Editing a nanobody against uracil phosphoribosyltransferase

Target, uracil phosphoribosyltransferase from Bacillota: MNYKHPNLFVMIPYEERNRVSGYFDLSVVGEEYAKLLGDLTDELSTYAVSKNDVGENAVIIPILRAGMSMSNRLTKRLPKADVARISMRRNLHTLKPFVAWDEFEQIKEPESKRVFITDPALATAGSILKTLEHMKKYGFKDENVVIMAMFGCQSGIERIFKEHPEVKLFLVHMADGIREDGYLLPYNGDTGDRLYGVRENEYVI

Starting nanobody, numbered sequentially along the chain like the target: QVQLQESGGGLVQPGGSLRLSCAASGTTVSSNAMGWYRQAPGKERELVASIFRTGLKDYAESVEGRFTISRDNVKNTLYLQMNSLKPEDTAMYYCRDLTSESWGQGTQVTVSS

Predicted complex (target, then binder):
């Protein structure tokens, strides 16, 4: 993978992908998977914080539910940060995502806040793009936004930078591509299912 | 309690080389993210090199290709090899454990023009 962008930071390049082989081992579930994600997230958080001025009152925006696995680790590093969650749901008939609710109204002076968005899988980037669009309505500035993901593909990354060239993106690793159903390649399962064993999309809103 | 002790600073001519060392205790350099910062008089402290548990090495553009960060797990020591030194590299250099956010005391590097 030779894709480069000045605002893209990849912790483990393709040539070293064996260092994340446990992430692709679908037999790793539950507590063992949670430890794997936690360790990688801690390292990614250190990398992201080392490259960005955080100030005293950063905002962490986990895209629910999977983003909480990352934000829980990041809050330990940024204990004074506000957490402002956003819930994305999918209409079971149209399959279109929408913002069900968010916690952005409580954030004071959003235009000056350093923001960390957490979402483990950056495939089509639809949830991240919807989140960024929604954040602008509250006054958040792209130049202050750092997106943290475990795994992302070039096409999703290019979509983000096309619409939001000032955001920064920190990844553990680049994916080979994306399946027609939106999962990353090589297939690494569903983060929520591997952590909790429950498919969140089965509930009707 | 994390303790970091830098050494290897000094006076060097432009184009010369120095190797900085950071002896660590209370932490394991191979298990943590570690970095070198520098601060010139009247300037903010800047990160110049970092090395992560995963083996990732990251450098500031101003030192890319000239500086090399490394570590010795047996000696529990972080290194910064500085080649092709320039007068603008003159600064106090600090070792930092990026995971615990602990700082060393610093070692002075002076590149005389």
């Amino acid at each position: 993978m030779n894709y480069k962008h000045p605002n893209l930071f990849v912790m483990i390049p393709y040539e070293e992908r064996n260092r994340v082989s446990g992430y692709f081992d679908l037999s790793v579930v539950g507590e063992e998977y949670a430890k794997l994600l936690g360790d990688l997230t801690d390292e990614l958080s250190t990398y992201a914080v080392s490259k960005n001025d955080v100030g005293e009152n950063a905002v962490i925006i986990p895209i629910l539910r999977a983003g909480m696995s990352m934000s829980n680790r990041l809050t330990k590093r940024l204990p004074k940060a506000d957490v402002a969650r956003i819930s994305m749901r999918r209409n079971l008939h149209t399959l279109k995502p929408f913002v069900a609710w968010d916690e952005f109204e409580q954030i004071k002076e959003p235009e000056s806040k350093r923001v960390f968005i957490t979402d483990p899988a950056l495939a089509t980037a639809g949830s991240i793009l919807k989140t960024l669009e929604h954040m602008k309505k509250y006054g958040f500035k792209d130049e202050n936004v750092v997106i943290m993901a475990m795994f992302g593909c070039q096409s999703g990354i290019e979509r983000i930078f096309k619409e939001h060239p000032e955001v920064k993106l920190f990844l553990v690793h680049m994916a080979d591509g994306i399946r027609e159903d939106g999962y990353l390649l090589p297939y690494n399962g569903d983060t929520g299912d591997r952590l909790y064993g429950v498919r969140e999309n089965e509930y009707v809103i | 309690q994390v303790q970091l002790q830098e050494s290897g600073g000094g006076l060097v001519q432009p184009g010369g080389s120095l190797r900085l060392s950071c002896a660590a205790s209370g932490t394991t350099v191979s298990s943590n993210a570690m970095g070198w910062y520098r601060q010139a008089p009247g300037k903010e402290r800047e990160l110049v090199a970092s090395i992560f548990r995963t083996g990732l090495k990251d450098y500031a553009e101003s030192v890319e290709g000239r500086f090399t960060i490394s570590r010795d797990n047996v000696k529990n020591t972080l290194y910064l090899q500085m080649n092709s030194l320039k007068p603008e590299d003159t600064a106090m250099y600090y070792c930092r454990d990026l995971t615990s956010e602990s700082w060393g005391q610093g070692t002075q590097v002076t590149v005389s023009s």

All structures described here, and every gain, loss or tie, are computed estimates rather than measurements.

1. The first step combines L56F in the nanobody's CDR2 with E101Q in CDR3, and predicted affinity increases greatly. The starting nanobody has no reliably modelled position on the target, whereas this variant does. F56 rests against the target's loop residue M11 and helix residue Y47, while Q101 only grazes target R77. An aromatic ring suits methionine and tyrosine neighbors, so F56 is a plausible contributor, but the paired edits cannot be separated. Both are kept in what becomes the parent sequence, the best design so far and the basis for the next step.

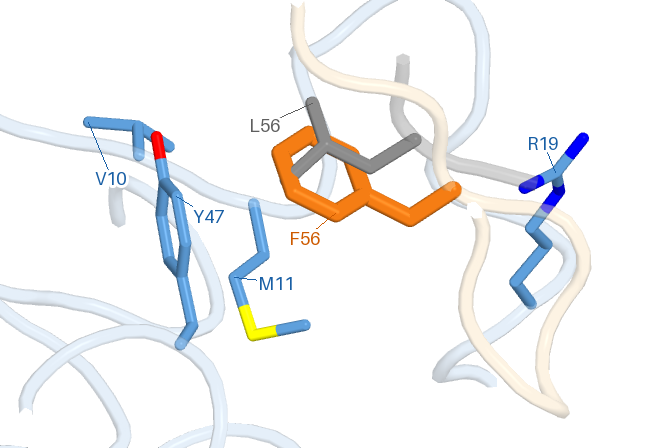
The L56F edit, with the old side chain in gray, the new one in orange, and target residues V10, M11, R19 and Y47 in blue. The close-ups each come from a single predicted structure, whose polar contacts are dashed; the text follows the consensus of the predictions, so the two can differ.

2. With R53Y and F56L in CDR2 and L98I in CDR3, the variant comes out far behind in the prediction. In the parent sequence, R53 hydrogen-bonds to the backbone of target D39, lies against target E43, and bonds to E43 through its own backbone. L98 touches target S50 and makes a backbone hydrogen bond to target R77. The variant cannot be placed with confidence. Giving up the ring at 56 may matter, although any of the edits could be responsible, and none is kept.

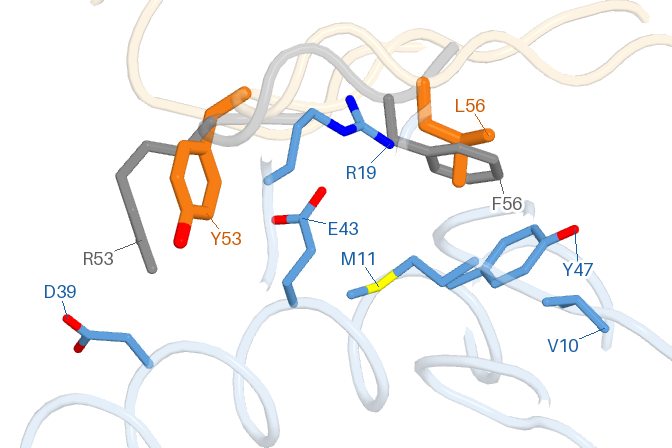
F56L and R53Y, shown with target V10, M11, R19, D39, E43 and Y47.

3. The single CDR2 edit D58Y is computed to be strongly unfavorable. Binder D58 forms a salt bridge with target K51 and both hydrogen-bonds to and rests against target Y47. With tyrosine there, the model finds no dependable binding position. Tyrosine cannot supply the negative charge that complements the lysine, and its ring may be too bulky for a spot that aspartate fits. D58 stays.

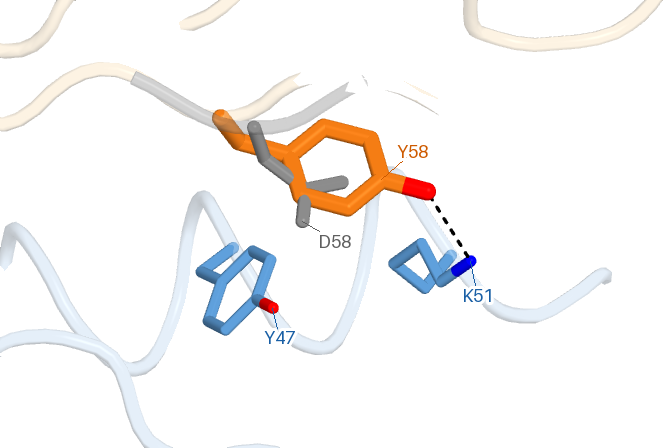
D58Y beside target Y47 and K51.

4. Predicted affinity is higher after T54I, also in CDR2. Binder T54 lies against target E43, and its backbone hydrogen-bonds to target R19 and E43. I54 preserves all of this and also reaches M11 and I12 in the target's loop, although binder R53 no longer packs against E43. Isoleucine is branched like threonine but larger and wholly nonpolar, so the gain probably comes from covering these hydrophobic side chains without disturbing the backbone bonds. I54 joins the parent sequence.

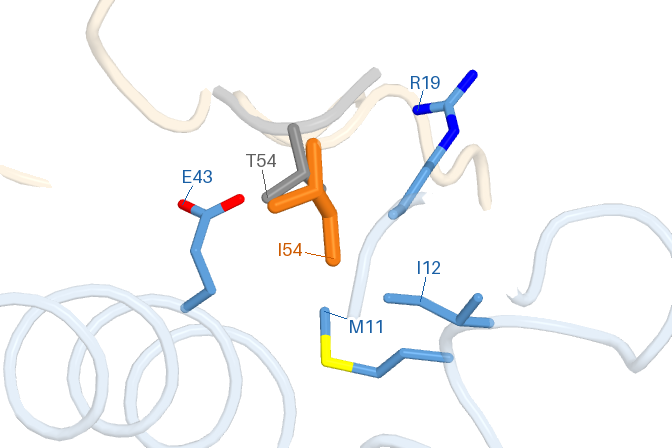
T54I among target M11, I12, R19 and E43.

5. This step makes A33G in CDR1 together with F52N and F56W in CDR2, and predicted affinity decreases sharply. In the parent sequence, A33 touches target T46, while F52 lies across target M11, E43, T46 and Y47. No trustworthy pose remains after the edits. Glycine and asparagine remove nonpolar surface, and tryptophan asks for more room than F56 needs against M11 and Y47. Each is a possible cause, and all are discarded.

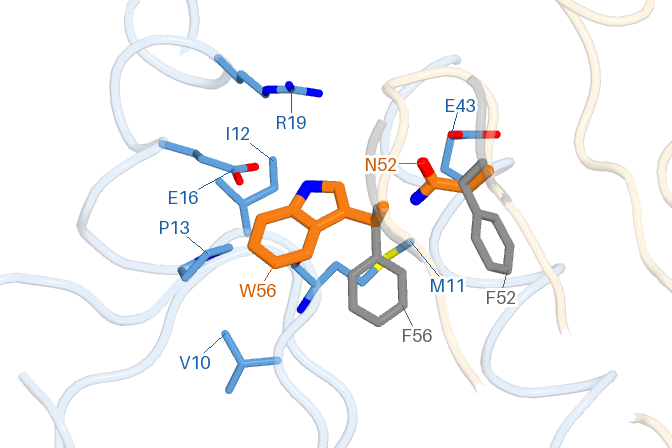
F52N and F56W laid onto the parent sequence's pose, with target M11, I12, R19 and E43 among the residues drawn.

6. Pairing N32S in CDR1 with K57L in CDR2 leaves predicted affinity about the same. Neither binder position makes a lasting contact with the target before or after the change, which fits the neutral result. Position 57 sits between F56 and D58, a reminder that a residue can be flanked by interface residues without taking part itself. The parent sequence is unchanged.

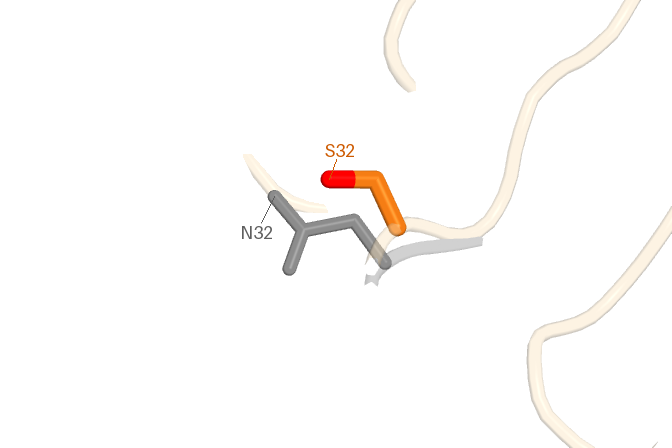
N32S, with no target residue near enough to be drawn.

7. A33H, I54D and Q101D, one edit in each CDR, put the variant far behind in the prediction. The model no longer settles on a pose. Histidine is much larger than the alanine that touches target T46. Aspartate at 54 would bring a negative charge next to target E43 and the nonpolar M11 and I12, a poor match on both counts. Q101 has only a marginal contact with target R77 to lose. The first two edits are therefore the likelier causes, though this is untested, and the whole set is dropped.

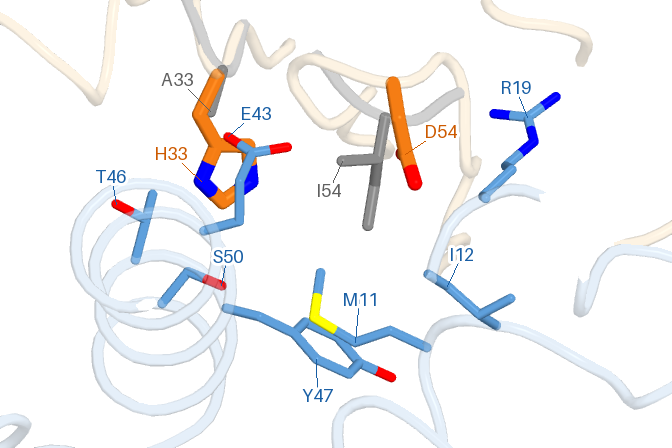
I54D and A33H superimposed on the parent sequence's pose, near target residues including M11, I12, E43 and T46.

8. Predicted affinity increases when N32S is combined with R53V in CDR2 and S100K in CDR3. Binder R53, which by now forms a salt bridge with target D39, gives way to a valine that keeps the backbone hydrogen bond to target E43 and packs against that residue. Positions 32 and 100 make no steady target contact in either form. The compact valine may fit better than a long, flexible arginine, but the contacts do not establish which edit helps. They do suggest that the salt bridge is dispensable. All three edits enter the parent sequence.

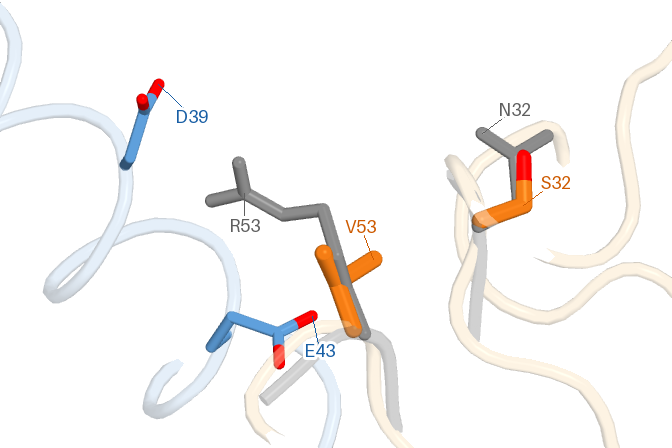
R53V and N32S, shown with target D39 and E43.

9. On its own, F56S gives a much lower predicted affinity. Serine gains a hydrogen bond to the backbone of target M11 but gives up the ring's packing against M11 and Y47. The effect spreads: binder F52 loses contact with target T46 and binder I54 stops packing against target E43, while binder Q101 moves against target R77. The new hydrogen bond apparently cannot replace a ring that fills this site and helps seat its neighbors. F56 is retained.

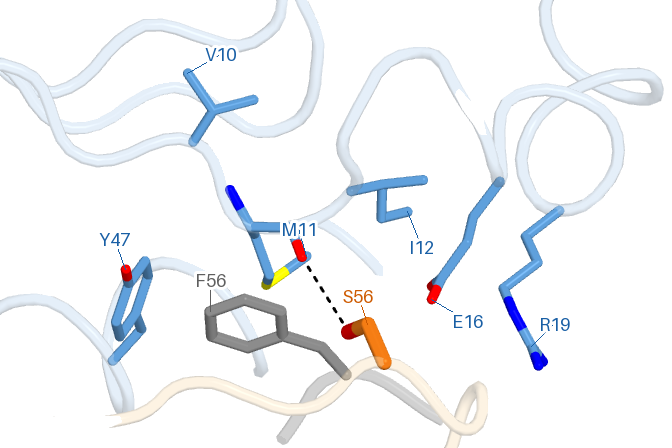
F56S with target V10, M11, I12, E16, R19 and Y47.

10. The CDR2 combination F52Y, I54K and F56L is computed to be highly unfavorable, and it yields no reliable pose. Each of these binder positions contacts target M11 in the parent sequence. Tyrosine preserves the ring at 52, but lysine puts a charge where I54 meets target M11 and I12, close to the positive target R19, and leucine removes the ring that meets target Y47. Disruption of this shared hydrophobic patch is a reasonable inference, though no single edit can be blamed. The parent sequence stands.

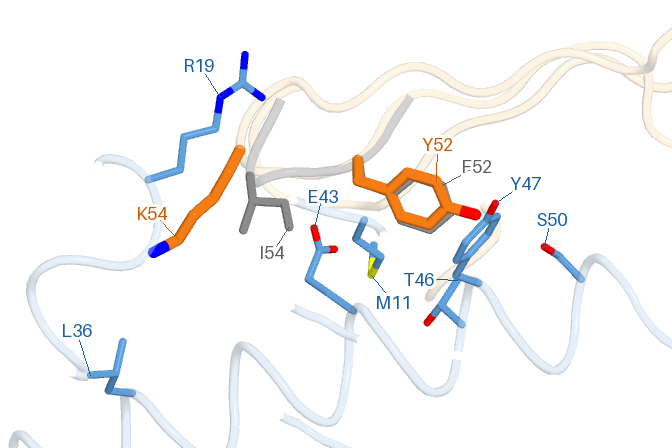
I54K and F52Y placed on the parent sequence's pose, with target M11, R19, E43, T46 and Y47 among those shown.

11. F52Y with G55P comes out level in the prediction. Binder Y52 covers target M11, E43, T46 and Y47 just as phenylalanine does. P55 keeps glycine's backbone hydrogen bond to target R19 and adds packing against it, while binder I54 loses its own backbone bond to R19. These changes may offset one another. Tyrosine is evidently tolerated in this pairing, which shifts suspicion in step 10 toward I54K and F56L. With no gain, neither edit is carried forward.

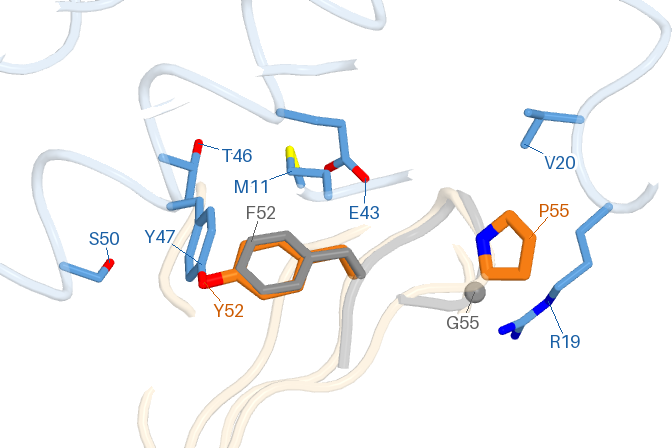
F52Y and G55P near target residues including M11, R19, E43, T46 and Y47.

12. Predicted affinity decreases steeply with F52R and Y59R in CDR2, and the variant has no convincing placement on the target. Binder Y59 only brushes target K51, whereas F52 is central to the interface. Arginine at 52 would put a flexible, charged chain where a flat ring lies against target M11 and Y47, and arginine at 59 could be repelled by K51. The lost ring seems the more serious change, but the edits are not tested separately. Both are rejected.

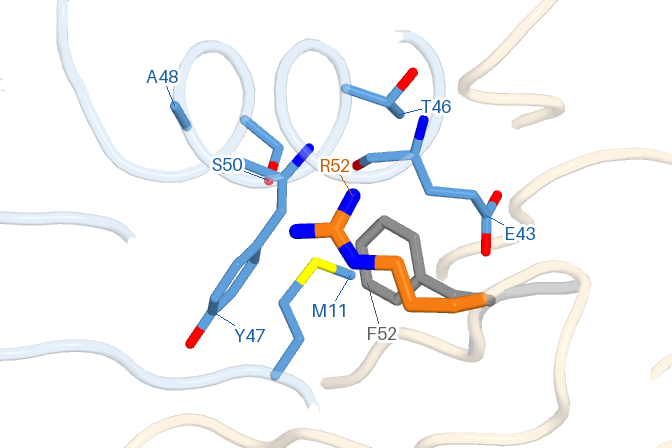
F52R overlaid on the parent sequence's pose, with target M11, E43, T46, Y47, A48 and S50.

13. A variant carrying F52N and G55P in CDR2 and T99P in CDR3 falls far behind in the prediction. Of the target residues F52 covers, N52 reaches only E43. P55 merely skims target E16 and R19, without the backbone bond to R19. P99 touches target T46 but lacks T99's backbone bond to target R77. Binder L98 gains contact with target S50 yet also loses its bond to R77, and binder V53 and I54 lose theirs to E43. Because G55P is tolerated in step 11, the missing ring or the proline at 99 more likely unsettles this network. The edits are not kept.

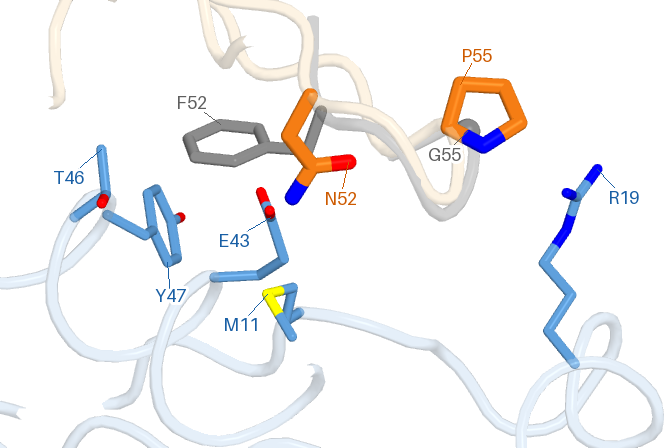
F52N and G55P with target M11, R19, E43, T46 and Y47.

14. After the single edit F56I, predicted affinity is far lower. Isoleucine leaves target M11 and Y47 and instead lies against target I12, P13, E16 and R19. Meanwhile binder F52 loses M11, and binder I54 no longer packs against target E43. Hydrophobicity alone thus seems insufficient at 56: the flat shape and reach of phenylalanine probably hold the loop in place. The parent sequence keeps F56.

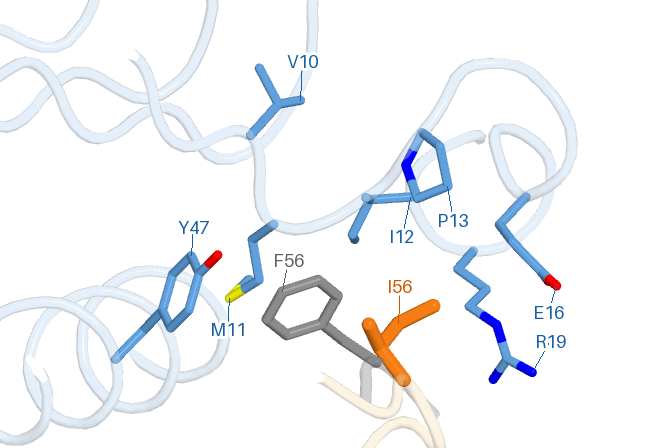
F56I with target V10, M11, I12, P13, E16, R19 and Y47.

15. Together, F52M, G55T and D58N in CDR2 are computed to be very unfavorable. M52 retains only target Y47 from the ring's former contacts. T55 hydrogen-bonds to target R19, replacing glycine's backbone bond. N58 still packs against and hydrogen-bonds to Y47 but, being neutral, loses the salt bridge to target K51. New contacts appear: binder Y37 bonds to the backbone of target S50, framework residue L47 touches K51, and binder F56 touches target V10. These apparently fail to compensate for the lost ring and charge, whose separate costs are unknown. The variant is set aside.

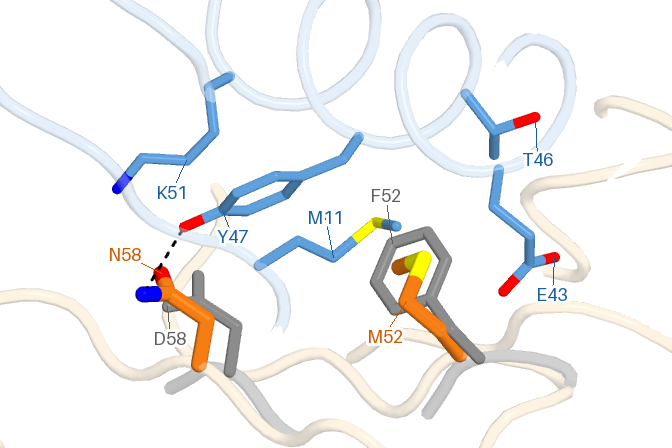
F52M and D58N with target M11, E43, T46, Y47 and K51.

The best design overall comes from step 8 and carries N32S, R53V, T54I, L56F, S100K and E101Q. It has a confidently modelled interface and a far higher predicted affinity than the start.

Final sequence: QVQLQESGGGLVQPGGSLRLSCAASGTTVSSSAMGWYRQAPGKERELVASIFVIGFKDYAESVEGRFTISRDNVKNTLYLQMNSLKPEDTAMYYCRDLTKQSWGQGTQVTVSS

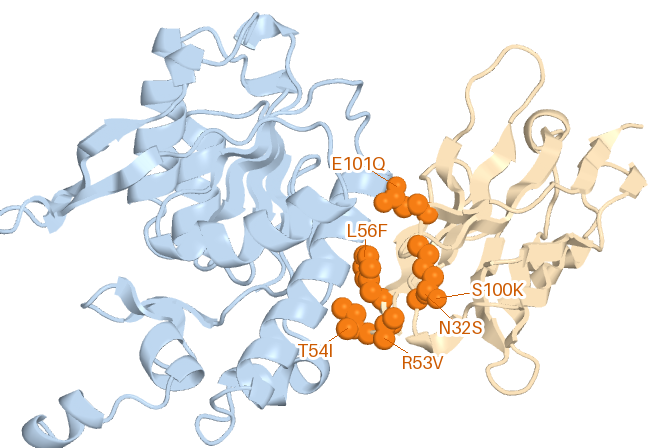
The whole final complex, with the target in pale blue, the nanobody in pale orange, and side chains that differ from the start as orange spheres.

Against this target, the predictions favor an interface carried mainly by CDR2. Binder position 52 needs an aromatic ring, phenylalanine or possibly tyrosine, across target M11, E43, T46 and Y47. Position 56 does best with phenylalanine against M11 and Y47, position 54 with a nonpolar isoleucine reaching M11 and I12, and position 58 with aspartate engaging Y47 and K51. A compact valine serves at 53. Around this core, backbone hydrogen bonds run from binder positions 53–55 to target E43 and R19, and from CDR3 residues L98 and T99 to target R77, while framework L47 rests on target S50.

The predictions argue against serine or isoleucine at 56 and tyrosine at 58. On the less direct evidence of combined edits, they also disfavor non-aromatic residues at 52, charges at 54, leucine or tryptophan at 56, loss of the negative charge at 58, and proline at 99.